# Fitting an antibody to the strands of a YlbF family regulator

A site made largely of β-strands poses a mixed chemical problem. Its exposed backbone and polar side chains need hydrogen-bond partners once water is displaced, while the nonpolar groups between them need close packing. The target here, a YlbF family regulator from Campylobacterales (possibly one domain of it), presents such a surface, bordered by loops and a helix.

Target sequence: MNTVEMAYECACFKKSEYEAKKAFDNQQDAYNYANVLAELMNEEFCSTHQFVSQKTEDDNFIIGVFDNPNAGSCGTGSSDSSCDSGSCGC

Starting antibody Fv: VH: EVQLVQSGAEVKKPGESLKISCKGSGYDFDSIWIGWVRQMPGKGLEWMGIINPYNGFIRYSPSFQGQVTISADKSITTAYLQWSSLKASDTAMYYCARLELGLESRNYDLWGQGTLVTVSS VL: DIVMTQTPLSSPVTLGQPASISCRSSQSLLFRNGRTYLSWLQQRPGQPPRLLIYEASNRFSGVPDRFSGSGAGTDFTLKISRVEAEDVGVYYCMQDIQPPFTFGGGTKVEIK

Structure prediction before any mutation:
Amino acid sequence: MNTVEMAYECACFKKSEYEAKKAFDNQQDAYNYANVLAELMNEEFCSTHQFVSQKTEDDNFIIGVFDNPNAGSCGTGSSDSSCDSGSCGC
Amino acid sequence: EVQLVQSGAEVKKPGESLKISCKGSGYDFDSIWIGWVRQMPGKGLEWMGIINPYNGFIRYSPSFQGQVTISADKSITTAYLQWSSLKASDTAMYYCARLELGLESRNYDLWGQGTLVTVSS
Amino acid sequence: DIVMTQTPLSSPVTLGQPASISCRSSQSLLFRNGRTYLSWLQQRPGQPPRLLIYEASNRFSGVPDRFSGSGAGTDFTLKISRVEAEDVGVYYCMQDIQPPFTFGGGTKVEIK
């Protein structure tokens, strides 16, 4: 049994239906899920964060969450240009 | 026992290629990121990038993107830093270090001994 | 990129006296999880860097208790309560809250 776990649950993740921790019968399925989920979140969530899969010493996986260095541009055309952690309008 | 051992010093001419190595031992190489750090003579530290050895994911510093190639071979627990065409300005000490990324922890707790690269005509 | 500014550039110190090193970041190093991603490294002459302090104030394993880190947000301090001969070297602050990870310019501690 192998698990995939989010290191941190950002607002876009909390709005999703993805599980913060999910168990798999084998390491290959956990590996595939971790990489696919990180890629999907990087593509489909707003660009506030970058998600990166990481193997642990006990052959489980963590999806790491970094601030995205290119996430400085947020909300064009609106006078209410505040970008908070809940905004996926960036 | 837990260590990062780097390849030996290099003396090169401008235009030559080079690949230096960083071998990890005594720990699960796949579970900890490897970073590369440059230190030019008499200067401070510059982060070059990191690699996840398990899946090959790489994040470069913008200053080094396109200037070097970072890679790893987990079957021999080794990370690499590579130049296709060296310049005299590449003369520096190069360190590898592992980045322990637990669920929320981040620190560079282990450093290689360094590889001195000298590029001169 | 987050700019890390260290002062002083050089700190000559009499043996047994304290030393204090300042680091300022251009952005907060407090992450949403409540952790502060600021580290202090020591580089003795001719040696690779080694970790002293992580998360602003936590001493790494094996680091003497004469080293202490403090600060929050953008202002951080490393203190050596009584400088010993083995403390000679260059000290760097470093942020690892977001890539590219960046270092301060370094502070050289010397015995005068």

All structures and binding effects described here are computed predictions, with no experimental measurement behind them. Numbering is sequential along each chain. Antibody residues are marked VH or VL, and unmarked residues belong to the target.

Initially, the first two VH binding loops lie along the stretch from Gln50 to Glu57. The third reaches Ile62, Val65 and Phe66, while VL meets Tyr8, His49, Phe66 and Asp67. Each round mutates the running best and is judged against it.

## Round 1

The mutation is tyrosine in place of VH Trp33, which rests against Val52 and Gln54 and hydrogen-bonds to the latter. Predicted affinity decreases, and the starting design stays. The variant cannot be placed reliably on the target, so its contacts offer no explanation.

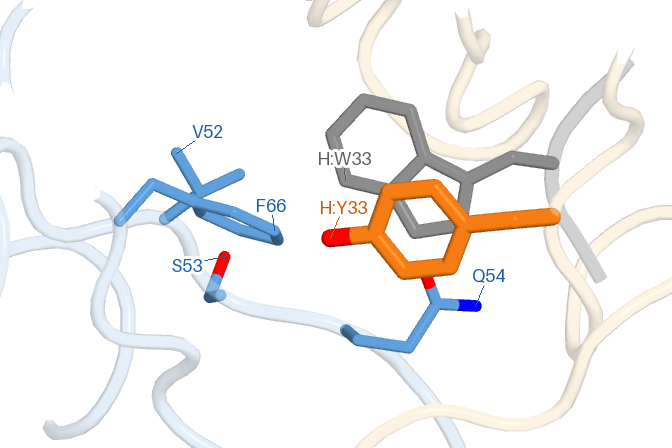
Tyrosine (orange, the new side chain) in place of VH Trp33 (gray, the old), with target Val52, Gln54 and Phe66 in blue. Throughout, dashed lines are the polar contacts of just the one model drawn; the text counts only contacts that most of the models share.

## Round 2

Aspartate in place of VH Leu103 is paired with histidine in place of VL Phe31. The leucine touches Glu5 and Ile62, and the phenylalanine grazes Val65 and Asp67. The pair is predicted to diminish binding and is dropped. No dependable model of the complex emerges. A carboxylate beside acidic Glu5 and nonpolar Ile62 is plausibly unfavorable, but either mutation could be responsible.

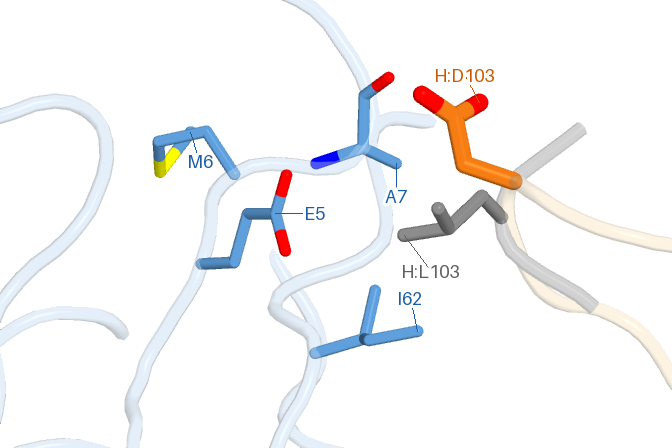
Aspartate in place of VH Leu103, near target Glu5, Ala7 and Ile62.

## Round 3

This round puts histidine in place of VH Ser31, which lies against Thr56 and Glu57, and methionine in place of VH Arg59, which hydrogen-bonds to Gln50 and touches Pro69. The variant is predicted to bind worse and is set aside. Its placement is uncertain, so crowding by the larger histidine is only a conjecture.

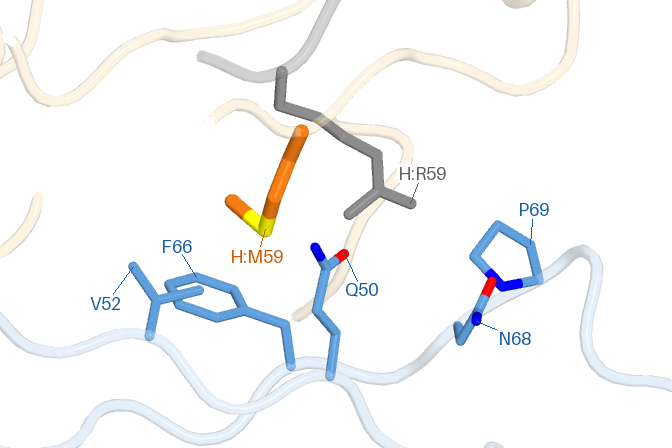
Methionine in place of VH Arg59, near target Gln50 and Pro69.

## Round 4

Tyrosine in place of VH Trp33, the neighbor of Val52 and Gln54, now accompanies phenylalanine in place of VH Tyr54, which contacts Tyr31, Lys55 and Phe61. Predicted affinity is lower, leaving the start as the running best. There is no trustworthy structure to inspect, though round 1 suggests that the VH33 mutation could suffice to explain the loss.

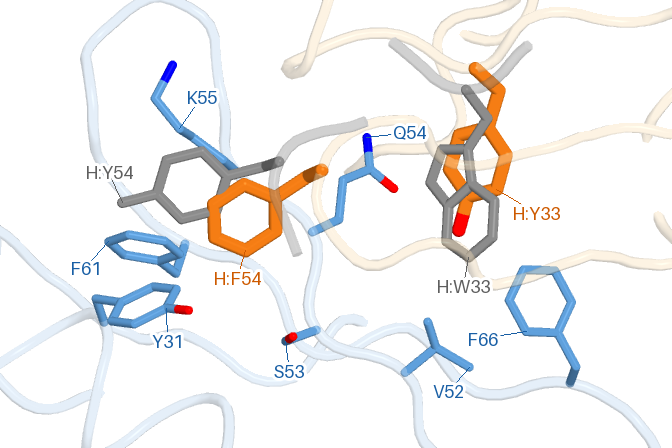
Tyrosine in place of VH Trp33 and phenylalanine in place of VH Tyr54, near target Tyr31, Gln54 and Lys55.

## Round 5

Threonine is tried in place of VH Gly102, which has only slight contact with Ile62. The mutation is predicted to boost binding and is carried forward.

Threonine also just brushes Ile62. Elsewhere, VH Ser31 gains hydrogen bonds to Lys55 and the Thr56 backbone, while VL Arg32 loses its bonds to His49 and Asp67. Local contacts do not explain the gain. A β-branched residue may restrain a loop that glycine leaves flexible.

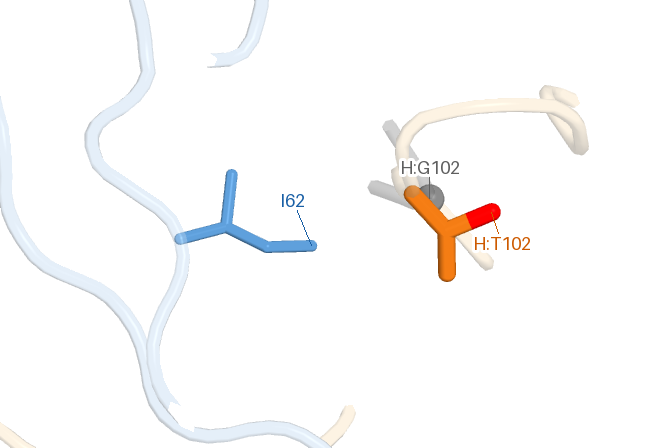
Threonine in place of VH Gly102, near target Ile62.

## Round 6

The mutations are tyrosine in place of VH Ile32, which scarcely reaches Glu57, and phenylalanine in place of VL Pro99, which sits against Phe66. Predicted affinity increases, and both join the running best.

The tyrosine packs against Glu57 and hydrogen-bonds to it, while the phenylalanine gives Phe66 an aromatic neighbor. VH Asn55 also trades a bond to the Ser53 backbone for one to Asn35. Either new ring could contribute by covering more of the target.

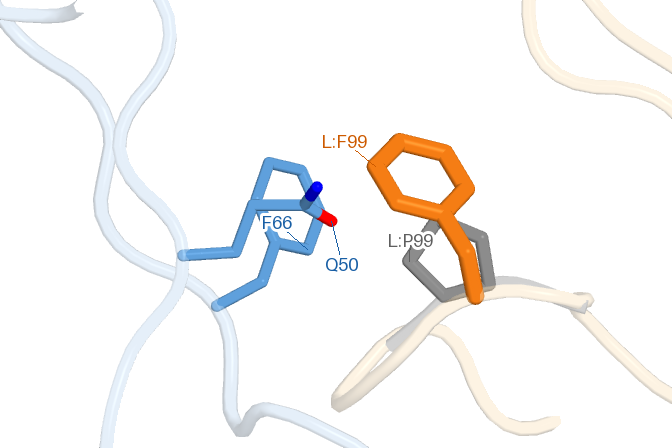
Phenylalanine in place of VL Pro99, near target Gln50 and Phe66, with the previous binder overlaid on the new pose.

## Round 7

Leucine in place of VH Tyr54 comes with glutamate in place of VL Arg32. The tyrosine touches Tyr31, Lys55 and Phe61, and the arginine leans on Tyr8. This variant is predicted to bind better and becomes the running best.

Leucine keeps Tyr31 and Lys55 but gives up Phe61. Glutamate retains Tyr8 and adds a hydrogen bond to His49. Pairing a carboxylate with this histidine is a plausible source of the gain, although it is not tested alone.

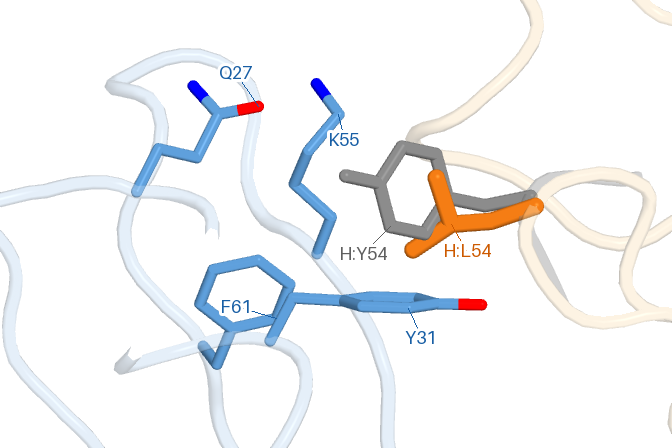
Leucine in place of VH Tyr54, near target Tyr31, Lys55 and Phe61.

## Round 8

Tyrosine returns in place of VH Leu54, which contacts Tyr31 and Lys55, together with asparagine in place of VH Arg59, now only grazing Gln50. Predicted affinity is essentially unchanged, so the running best stands.

Tyrosine recovers the Phe61 contact, and asparagine remains marginal at Gln50. Unless the effects cancel, reaching Phe61 adds little, which hints that VL Glu32 matters more in round 7.

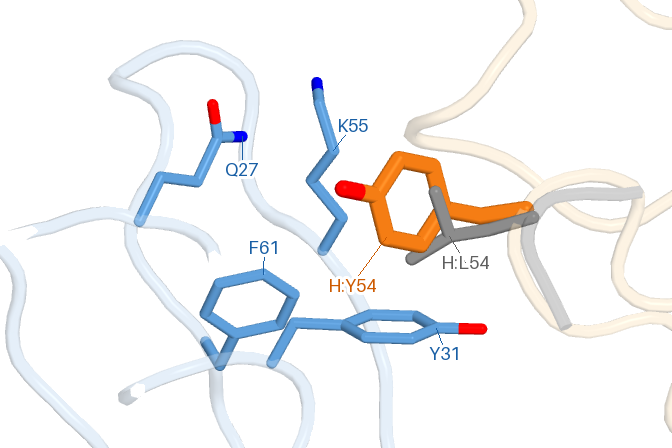
Tyrosine in place of VH Leu54, near target Tyr31, Lys55 and Phe61.

## Round 9

Tyrosine in place of VH Trp33 is combined with tyrosine in place of VH Leu99. The tryptophan touches Val52 and hydrogen-bonds to Gln54, whereas the leucine has no lasting target contact. Predicted affinity is higher, and both mutations are kept.

VH Tyr33 bonds to the Ser53 backbone and lies against Gln54, which gains a hydrogen bond from VH Asn52. VH Tyr99 only skims Phe66. Given round 1, the value of VH Tyr33 apparently depends on its surroundings: VH Tyr99 or the earlier mutations may accommodate it, or VH Tyr99 may outweigh its cost.

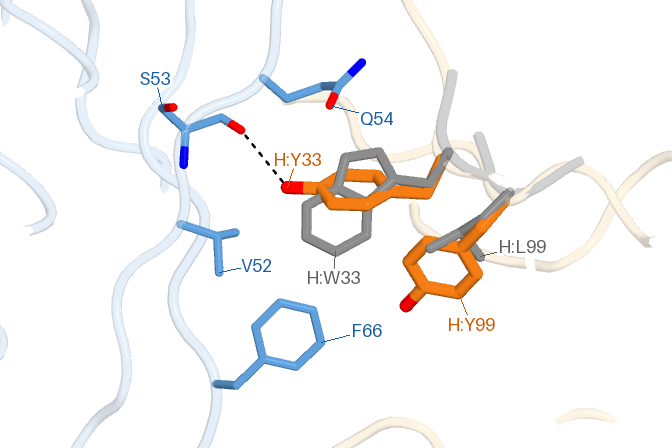
Tyrosines in place of VH Trp33 and VH Leu99, near target Val52, Ser53, Gln54 and Phe66.

## Round 10

Next come phenylalanine in place of VH Tyr33, the partner of Ser53 and Gln54, and valine in place of VL Ile97, which touches Asp67 and pairs with its backbone. The combination is predicted to be harmless but no better, and is not adopted.

Phenylalanine loses the Ser53 bond but covers Val52 as well as Gln54, so packing may offset the missing hydroxyl. Valine preserves the backbone bond to Asp67, which involves no side-chain atoms.

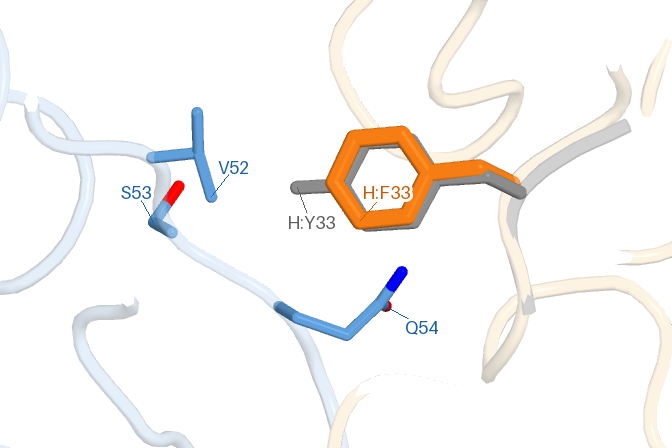
Phenylalanine in place of VH Tyr33, near target Val52, Ser53 and Gln54.

## Round 11

This variant has tryptophan in place of VH Ser31 and phenylalanine in place of VL Gln98. The serine hydrogen-bonds to Gln54, Lys55 and the Thr56 backbone, and the glutamine rests on Asp67 and Pro69. Predicted affinity decreases sharply, and the pair is discarded.

Both rings find packing partners, but tryptophan keeps only the serine's backbone bond to Gln54. The Lys55 salt bridge also shifts from VH Asp28 to VH Asp30. Bulk probably disturbs this closely fitted polar loop, though the VL mutation may share the cost.

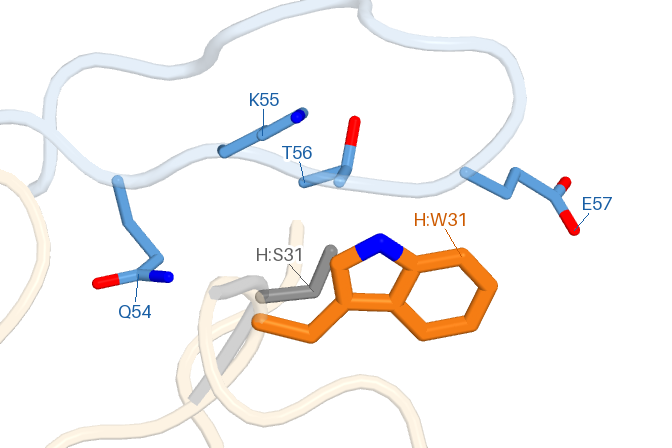
Tryptophan in place of VH Ser31, along target Gln54, Lys55, Thr56 and Glu57.

## Round 12

Glutamine in place of VH Arg106 accompanies tyrosine in place of VL Phe31. The arginine hydrogen-bonds to the Val65 backbone and lies on Phe66. The phenylalanine now nestles among Tyr8, His49, Val65, Phe66 and Asp67. The variant is predicted to bind far worse and is not kept.

Glutamine loses the Val65 bond and hardly reaches Phe66. The tyrosine gains hydrogen bonds to His49 and the Val65 backbone but leaves Phe66. These new bonds seemingly cannot make up for the lost arginine and the thinner cover over Phe66.

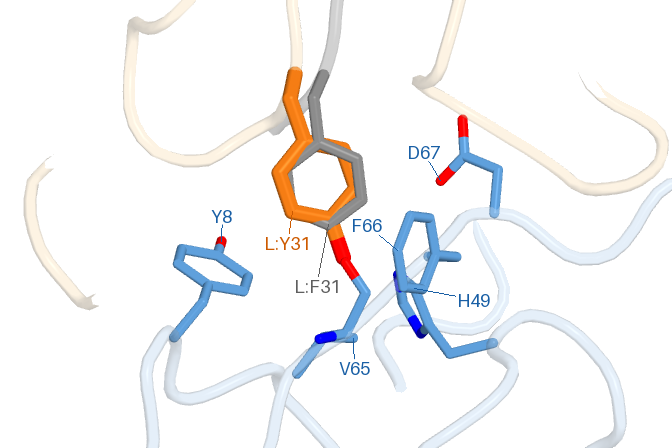
Tyrosine in place of VL Phe31, among target Tyr8, His49, Val65, Phe66 and Asp67.

## Round 13

Histidine goes in place of VH Asp28, which forms a salt bridge with Lys55, touches Glu57 and sits near the like-charged Asp59. Phenylalanine goes in place of VH Arg106, the partner of Val65 and Phe66. Together they are predicted to be very harmful, and the running best holds.

Packing against Glu57 and Phe66 survives, but the salt bridge and the Val65 bond vanish, as does the bond from VH Ser31 to Lys55. Packing alone appears a poor substitute for these polar links.

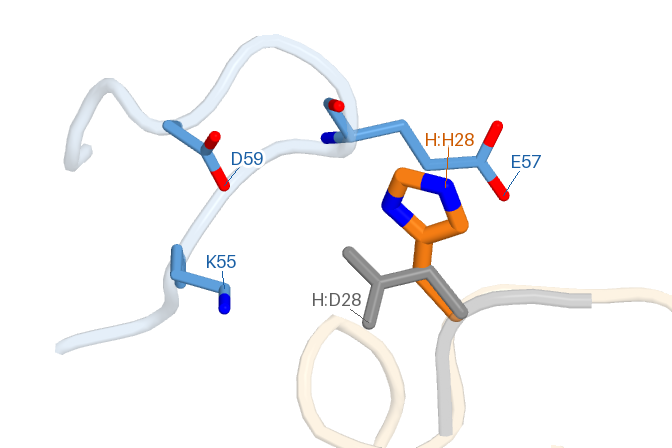
Histidine in place of VH Asp28, near target Lys55, Glu57 and Asp59.

## Round 14

The mutations are leucine in place of VH Tyr32, which hydrogen-bonds to Glu57, and lysine in place of VH Arg106, which engages Val65 and Phe66. They are predicted to diminish binding, and neither is retained.

Lysine reproduces the arginine's contacts, whereas leucine loses Glu57 and merely brushes Gln54. That loss is a likely cause. A long, positively charged donor at VH106 may explain why the decline is milder than in rounds 12 and 13.

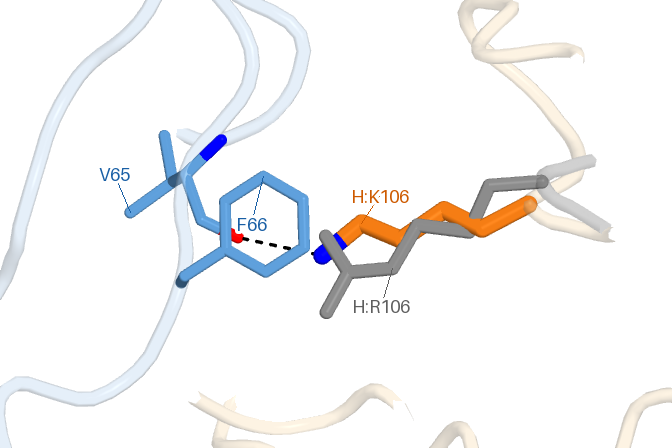
Lysine in place of VH Arg106, near target Val65 and Phe66.

## Round 15

Tyrosine is placed at two positions: in place of VH Asp28, the salt-bridge partner of Lys55, and in place of VL Glu32, which hydrogen-bonds to Tyr8 and His49. Predicted affinity is lower, so both acids stay.

The VH ring touches Glu57, and the VL ring meets Tyr8, Thr48 and His49, but neither retains the polar bonds. Although VH Asp30 picks up Lys55, the added aromatic surface seems not to repay what the carboxylates provide.

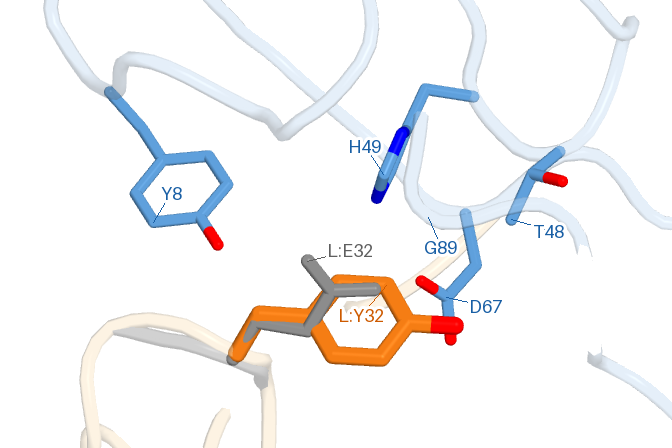
Tyrosine in place of VL Glu32, near target Tyr8, Thr48 and His49.

## Round 16

Asparagine in place of VH Tyr27, which lightly contacts Glu57, is paired with leucine in place of VH Arg106, which holds Val65 and Phe66. Predicted affinity decreases greatly, and the running best is unchanged.

Neither new residue keeps a stable target contact, and Lys55 again switches from VH Asp28 to VH Asp30. Leucine's side chain cannot donate a hydrogen bond to Val65, and removing the tyrosine may also unsettle the first VH loop.

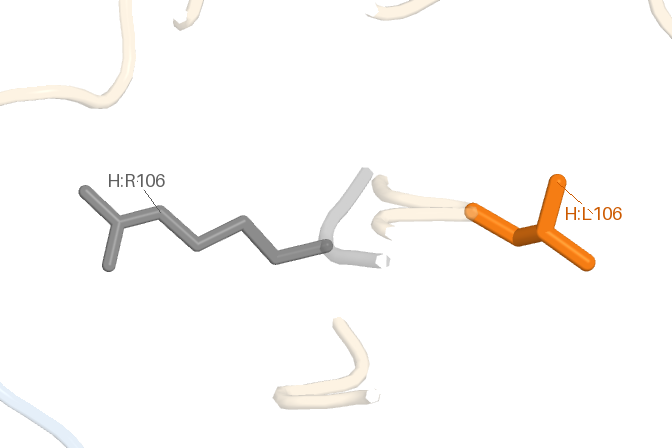
Leucine in place of VH Arg106, with the previous binder overlaid on the new pose and no target residue near enough to draw.

## The resulting design

The best design in the series comes from round 9. It differs from the start by VH Tyr32, VH Tyr33, VH Leu54, VH Tyr99, VH Thr102, VL Glu32 and VL Phe99. It is predicted to bind far better, and its interface is modelled with confidence.

Final sequences: VH: EVQLVQSGAEVKKPGESLKISCKGSGYDFDSYYIGWVRQMPGKGLEWMGIINPLNGFIRYSPSFQGQVTISADKSITTAYLQWSSLKASDTAMYYCARYELTLESRNYDLWGQGTLVTVSS VL: DIVMTQTPLSSPVTLGQPASISCRSSQSLLFENGRTYLSWLQQRPGQPPRLLIYEASNRFSGVPDRFSGSGAGTDFTLKISRVEAEDVGVYYCMQDIQFPFTFGGGTKVEIK

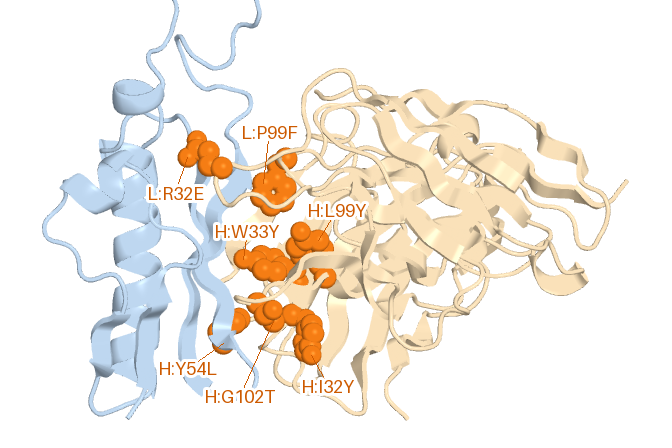
The final complex, with the target pale blue, the antibody pale orange and side chains that differ from the start as orange spheres.

## What this target wants from a binder

Along Ser53 to Glu57, the predictions favor closely fitted polar partners: an acid at VH28 for Lys55, a small hydrogen-bonding residue at VH31, and tyrosine at VH32 for Glu57. The preferred ring at VH33 depends on context, while VH54 appears to accept leucine or tyrosine. Threonine is favored over glycine at VH102, the only gain isolated by a single mutation. Preferences drawn from paired mutations are less certain.

Around Phe66, the models favor phenylalanines at VL31 and VL99, with a long donor, preferably arginine, at VH106 to reach the Val65 backbone. Glutamate at VL32 suits Tyr8 and His49, and nonpolar leucine at VH103 suits Ile62.

The predictions argue against bulk at VH31, an acid at VH103, and short or nonpolar side chains at VH106. They also disfavor giving up the salt bridge from VH28 or the hydrogen bonds from VL32 merely to add a larger ring.